Mutating a nanobody against an MmcQ/YjbR family protein

The starting design is a nanobody that sits against an MmcQ/YjbR family DNA-binding protein using CDR2, CDR3 and some framework. Nothing is measured in a lab: every structure and outcome here is a computed prediction.

Target: MVTAENAKAIALSLPETGEQRHFNRTAFTVKKKIFATLSFEDKTLNLKFTPEAQFIFCPPGSDIIFAIPNGWGRQGWTTINLDKASKKLVMDALKEAYRIRVAK

Starting design: QVQLQESGGGLVQPGGSLRLSCAASGFTISDASMSWVRQAPGEGREWVSDIFPRDGRTFYADSVKGRFTIARDNVKNTLYLLMDSLKSDDTAVYYCAREITRTVDVPTGWAEHWGQGTQVTVSS

The predicted pose of the binder on its target:
């Protein structure tokens, strides 16, 4: 279990990250582009992965970390359920989404 | 005021075809991520297809890929779902839904606005 506050702290610990509103979610940015969003209400973290990273992070049938079940998921967007996730998973996932965004 | 009105459902035999329509008002349909979602009796809602703002990229659930086509008519401000090769498993209420995505590459959440739904029944 990771709190939404802890997930936010982990995201903002990454170099040169910013924070902005994205509708009803908190968005985390690097190089002026969003790499993750957080809902305090739903306790979900959404992260932009490549298809390869999404495959590696998301075991079949997982209710902890999974591709968003729509066209967003088909484009690499992935949800973590913070109530069920380990701190290590949240840290590793945020670092990967960040790395992917910075590499562009 | 945003409004979505689905139509075109009905009773068809297996192998048949239907075209669903969703008339939109209060916003420009090409500025939003538009989707079709269905709900069979006693089941949760299942995403079917969506079409993304401006460039019109389309995506499909594996269960309908190759049989269903999502399209929009920007002049009529109307979303369509063209359904071919219908199966009994396609029986459901079909809903049109909107997500506002002006920053096109980041999800805002699931749908914020829904239509009333249209019933599709596939049976002999």
């Amino acid at each position: 279990m990771v709190t939404a506050e802890n997930a936010k702290a982990i995201a903002l610990s990454l170099p040169e990250t910013g924070e902005q509103r994205h509708f009803n979610r908190t968005a985390f940015t690097v190089k002026k582009k969003i790499f993750a969003t957080l809902s305090f209400e739903d306790k979900t973290l959404n992260l932009k992965f490549t298809p390869e990273a999404q495959f590696i992070f998301c075991p079949p049938g997982s209710d902890i970390i999974f591709a968003i079940p729509n066209g967003w998921g088909r484009q690499g967007w992935t949800t973590i359920n913070l109530d069920k996730a380990s701190k290590k998973l949240v840290m590793d996932a945020l670092k990967e989404a960040y790395r992917i965004r910075v590499a562009k | 005021q945003v409004q979505l009105q689905e139509s075109g459902g009905g009773l068809v035999q297996p192998g048949g075809s239907l075209r669903l329509s969703c008339a939109a008002s209060g916003f420009t349909i090409s500025d939003a991520s538009m989707s079709w979602v269905r709900q069979a009796p006693g089941e949760g809602r299942e995403w079917v297809s969506d079409i993304f703002p401006r460039d019109g990229r389309t995506f499909y659930a594996d269960s309908v890929k190759g049989r269903f086509t999502i399209a929009r008519d920007n002049v009529k401000n109307t979303l369509y779902l063209l359904m071919d090769s219908l199966k009994s498993d396609d029986t459901a209420v079909y809903y049109c839904a909107r997500e506002i995505t002006r920053t096109v590459d980041v999800p805002t959440g699931w749908a914020e606005h829904w239509g009333q739904g249209t019933q599709v029944t596939v049976s002999s």

With each chain numbered sequentially, the binder's Asp50, Phe52 and Phe59 in CDR2 meet a target helix carrying Gly71, Trp72, Arg74 and Gln75. Framework Asp62 forms a salt bridge with that arginine. CDR3 covers the target's Trp72, the loop residue Phe23, and the strand residues His22, Ile34 and Trp77. Each round mutates the parent sequence, meaning the best design so far.

If the starting design acquires Asp50→Ala + Phe52→Tyr, which way does binding move?

Prediction: Sharply downward, most likely. Alanine cannot keep Asp50's hydrogen bond to the target's Gly71 backbone, and tyrosine adds a hydroxyl to the ring lying against Gly71 and Trp72. No reliable pose emerges, and neither mutation can be blamed alone.

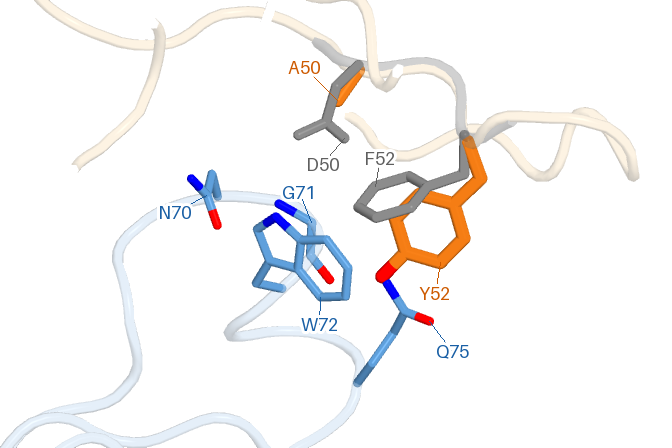
Asp50→Ala + Phe52→Tyr overlaid on the parent pose near target Gly71 and Trp72, with old side chains gray, new ones orange and target residues blue. Each close-up shows one of several predicted models, with close polar atoms joined by dashes; the text goes by what most predictions agree on, which may be fewer bonds.

Say we put Arg102→Pro + Thr103→Asp into CDR3. Gain, loss, or no real change in binding?

Prediction: Gain, and this becomes the parent sequence. Arg102 has no lasting contact, whereas proline rests against the target's Phe23. Position 103 gives up a faint touch on target His22. A nonpolar ring plausibly suits Phe23, though the two mutations are not separated.

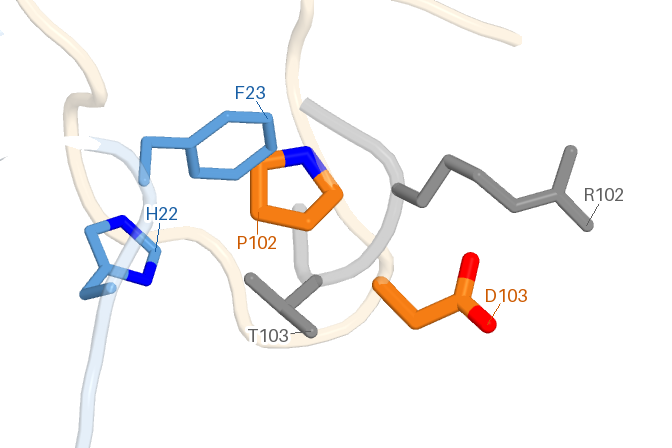
Arg102→Pro + Thr103→Asp beside target His22 and Phe23.

If we swap in Phe52→Tyr + Val106→Asn, does the binder hold the target any differently?

Prediction: Yes, it loses much of its hold, and the model cannot place it with confidence. Val106 in CDR3 nestles against the target's His22, Ile34 and Trp77. A polar amide may suit that largely hydrophobic patch poorly, but the CDR2 ring changes too.

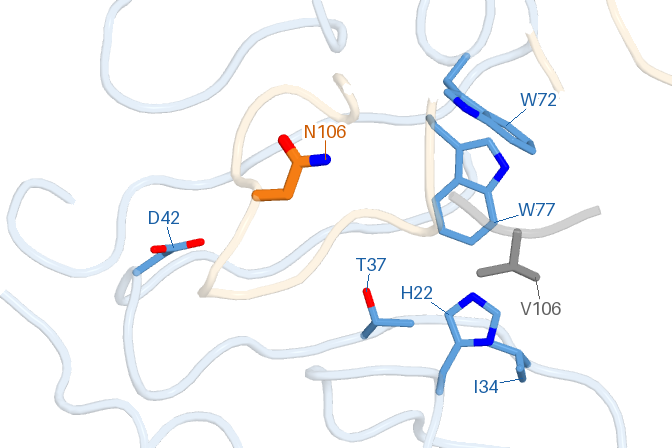
Val106→Asn overlaid on the parent pose near target His22, Ile34 and Trp77.

How does binding shift, if at all, with Phe59→Leu + Asp105→Thr?

Prediction: It shifts far downward. In the parent sequence, Phe59 lies across the target's Gly71, Arg74 and Gln75, while Asp105 only grazes target Trp72 and Trp77. Losing the flat ring may matter, but there is no trustworthy pose to check.

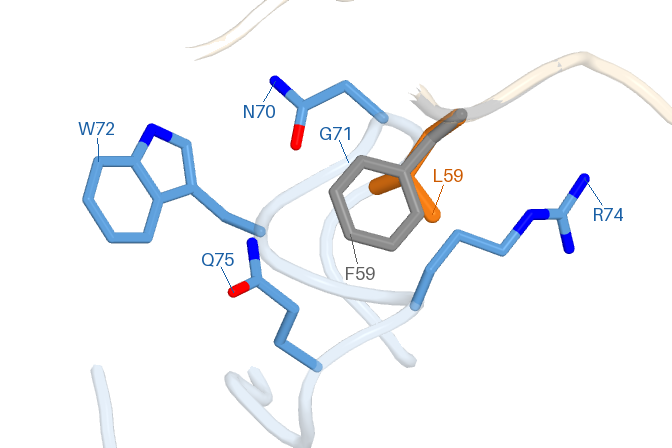
Phe59→Leu overlaid on the parent pose near target Gly71, Arg74 and Gln75.

Suppose the parent sequence acquires Val106→Gln. Which direction does binding take?

Prediction: Downward, most likely. Valine's packing and its backbone hydrogen bond to target His22 give way to a light touch on that histidine. The binder shifts, gaining contacts from its Ser33 to target Trp72 but losing packing on target Phe23. Glutamine seems too long or too polar here.

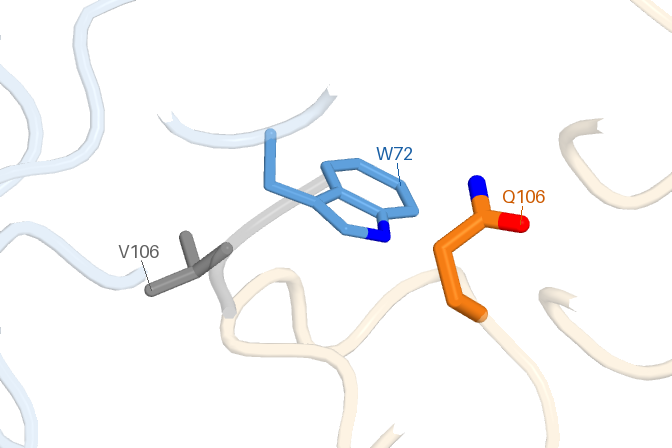
Val106→Gln with target Trp72, the old binder overlaid on the new pose.

Say we introduce Ile100→Tyr + Ala111→Tyr. Is that a gain, a loss, or neither?

Prediction: Gain, and both CDR3 mutations carry forward. Tyr100 keeps isoleucine's contact with target Phe23, and Tyr111 hydrogen bonds to target Asn70, where alanine has no steady partner. The binder's Trp110 also meets Phe23 as its Pro102 leaves. Either aromatic packing or the added bond could help.

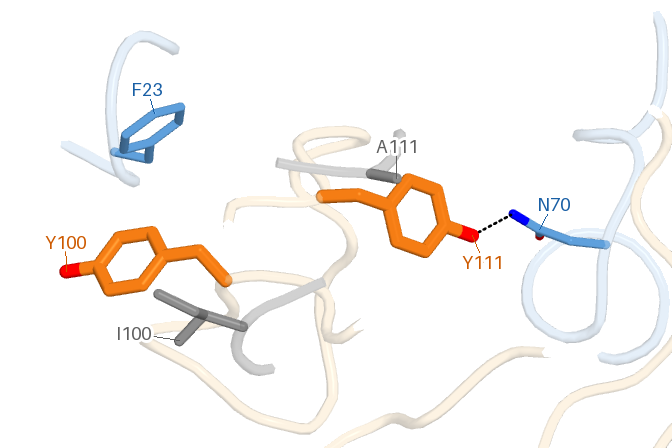
Ile100→Tyr + Ala111→Tyr beside target Phe23 and Asn70.

With Pro107→Ile swapped in, does the binder's hold change?

Prediction: Yes, it weakens greatly. Isoleucine still lies against the target's Trp72 and Trp77, but the pose moves. Backbone hydrogen bonds vanish from binder positions 106 and 107 to target His22, and from 105 to Trp77. Proline probably holds CDR3 in the shape those bonds require.

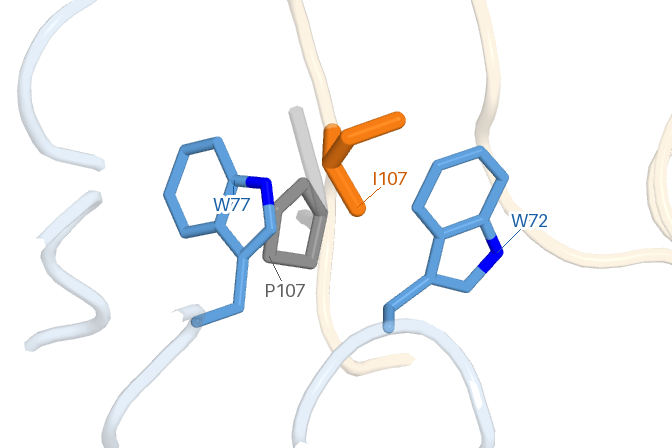
Pro107→Ile with target Trp72 and Trp77, the old binder overlaid on the new pose.

Can you tell how binding shifts with Phe59→Ile + Val104→Thr?

Prediction: It drops steeply, leaving no dependable pose. The binder's Val104 merely brushes target Trp72, whereas its Phe59 covers part of the helix. Suspicion again falls on trading that ring for a branched chain, though this mutation also has a companion.

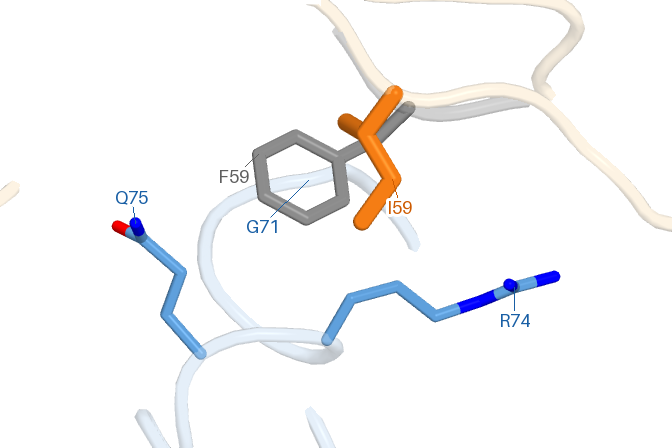
Phe59→Ile beside target Gly71, Arg74 and Gln75.

If the parent sequence takes on Trp110→Phe, where does binding go?

Prediction: Upward, most likely, and the mutation is kept. Both rings contact the target's Phe23, and the binder's Pro102 now returns to it as well. The smaller ring may let CDR3 close more neatly around Phe23.

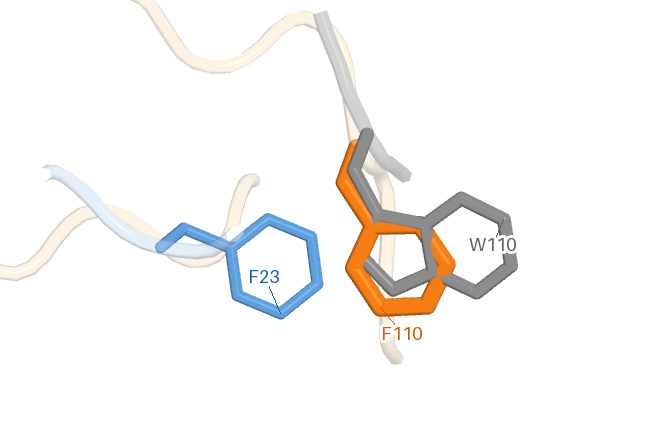
Trp110→Phe beside target Phe23.

Say we build in Asp103→Asn. Gain, loss, or no real change?

Prediction: No real change, so Asp103 stays. Either side chain only skims the target's His22 and Ile34, suggesting that the charge matters little here.

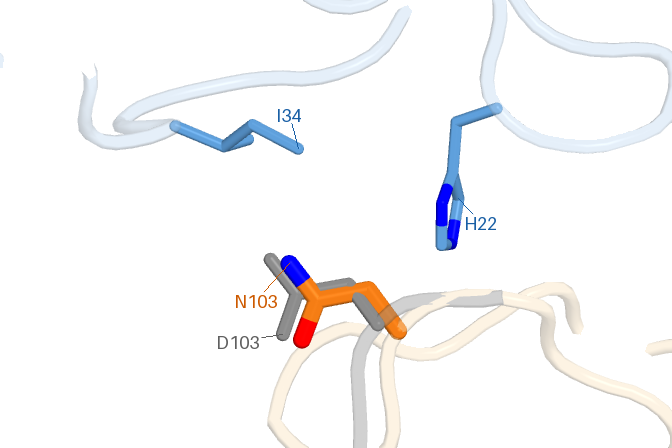
Asp103→Asn beside target His22 and Ile34.

Does the binder hold on any differently with Phe52→Tyr + Val104→Pro?

Prediction: Yes, it holds on better, and this becomes the parent sequence. Tyr52 preserves the packing on target Gly71 and Trp72 and adds a hydrogen bond to Trp72's backbone. Pro104, like valine, hardly reaches Trp72 but may stiffen CDR3, whose Asp103 now leans on target Ile34. Credit cannot be divided, but the earlier losses involving Tyr52 now look more attributable to its partner mutations.

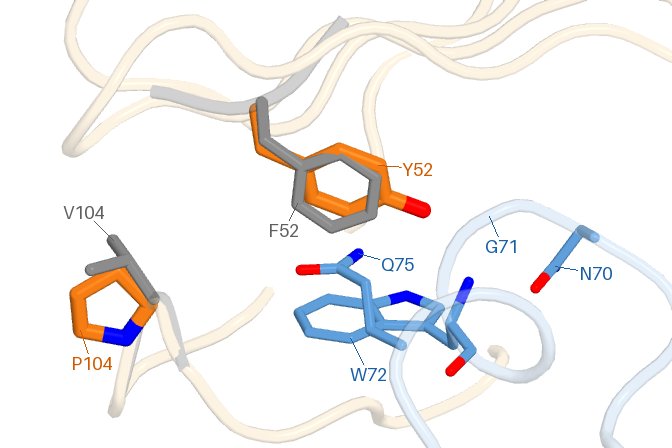
Phe52→Tyr + Val104→Pro beside target Gly71 and Trp72.

What shift in binding, if any, comes with Thr108→Pro?

Prediction: A large downward one, with no convincing pose. Thr108 in CDR3 sits against the target's His22 and Phe23. Proline removes the hydroxyl and restricts the backbone, which may spoil that fit.

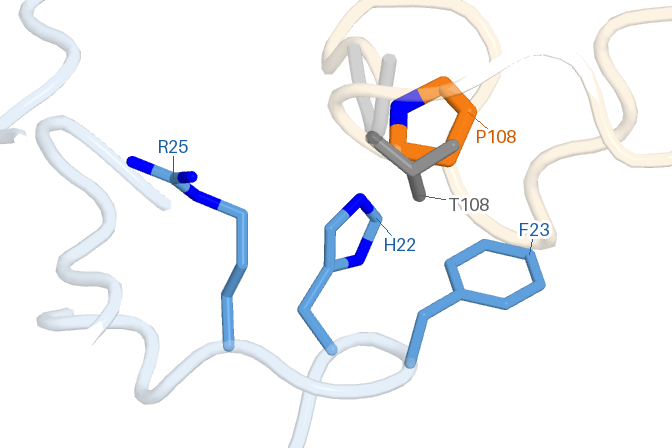
Thr108→Pro beside target His22, Phe23 and Arg25.

Imagine the parent sequence acquires Tyr100→Val + Asp105→Ile. Which way does binding move?

Prediction: Far downward, most likely. Valine offers target Phe23 less surface than tyrosine does, and isoleucine might disturb the backbone hydrogen bond from position 105 to target Trp77. The pose is too uncertain to confirm either idea.

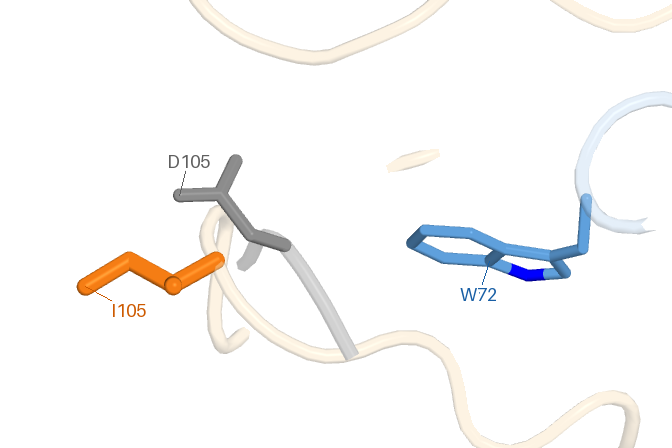
Asp105→Ile overlaid on the parent pose near target Trp72.

Say we make Tyr52→Ile + Phe110→Glu. Does binding gain, lose, or stay level?

Prediction: Loss. Ile52 gives up tyrosine's packing and hydrogen bond at the target helix, just grazing Gln75. Glu110 still meets target Phe23, but puts a charge beside a nonpolar ring, and the binder's Tyr100 loses its contact there. Either mutation could be costly.

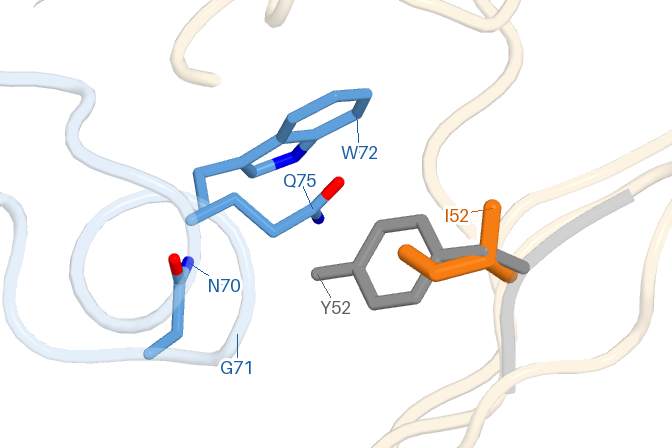
Tyr52→Ile beside target Gly71, Trp72 and Gln75.

If we swap in Pro104→Leu + Thr108→Ile, is the hold any different?

Prediction: Yes, it is much weaker. Leu104 still brushes target Trp72, and Ile108 still contacts target His22 and Phe23. Nearby, the binder's Tyr100 and Pro102 lose Phe23 and His22 respectively, while its Thr101 gains Trp72. These modest changes do not explain so large a drop.

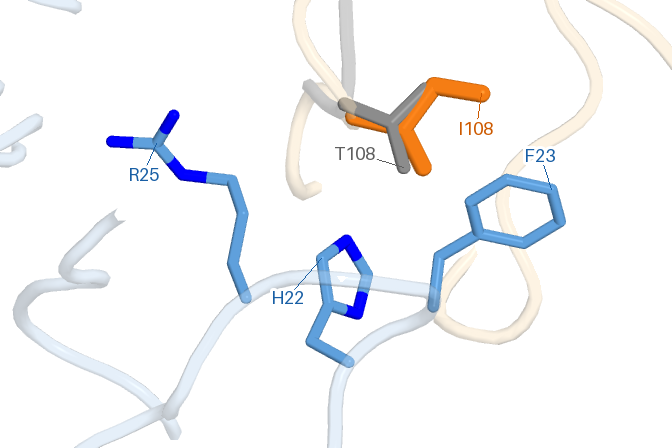
Thr108→Ile beside target His22, Phe23 and Arg25.

How would binding shift, if at all, with Asp50→Leu + Thr108→Trp?

Prediction: It shifts far downward, and the binder has no clear placement. Leucine cannot reproduce Asp50's hydrogen bond to target Gly71, and tryptophan may be too bulky for threonine's spot by target His22 and Phe23. Their separate effects are unknown.

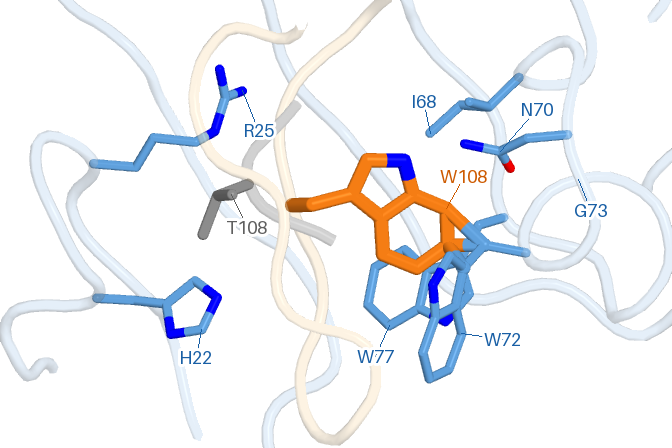
Thr108→Trp overlaid on the parent pose near target His22, Trp72 and Trp77.

The best design overall, predicted to bind far better than the start, carries Phe52→Tyr + Ile100→Tyr + Arg102→Pro + Thr103→Asp + Val104→Pro + Trp110→Phe + Ala111→Tyr.

Final design: QVQLQESGGGLVQPGGSLRLSCAASGFTISDASMSWVRQAPGEGREWVSDIYPRDGRTFYADSVKGRFTIARDNVKNTLYLLMDSLKSDDTAVYYCAREYTPDPDVPTGFYEHWGQGTQVTVSS

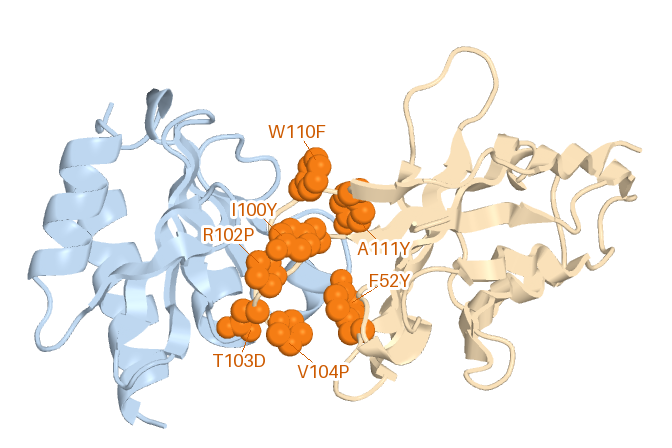
The final complex, with the target pale blue, the binder pale orange and side chains that differ from the start as orange spheres.

At the target's helix, the predictions favor a binder with Asp50 and Tyr52 hydrogen bonding to the backbone and an aromatic ring at 59. Framework Trp47, Tyr60 and Asp62 meet target Arg74, though no round varies them. Around target Phe23, they favor the rings of binder Tyr100, Pro102 and Phe110, with Tyr111 reaching target Asn70. Several of these preferences rest on paired mutations.

Along the target's His22, Ile34 and Trp77, the predictions favor a compact, nonpolar Val106 and a rigid Pro107, with Thr108 alongside and the backbone hydrogen bonds of binder positions 105 to 107 intact. Position 103 accepts aspartate or asparagine. The binder changes to avoid are polar side chains at 106, replacing Pro107, proline or added bulk at 108, and combinations that remove Asp50 or the aromatic rings at 52, 59, 100 or 110.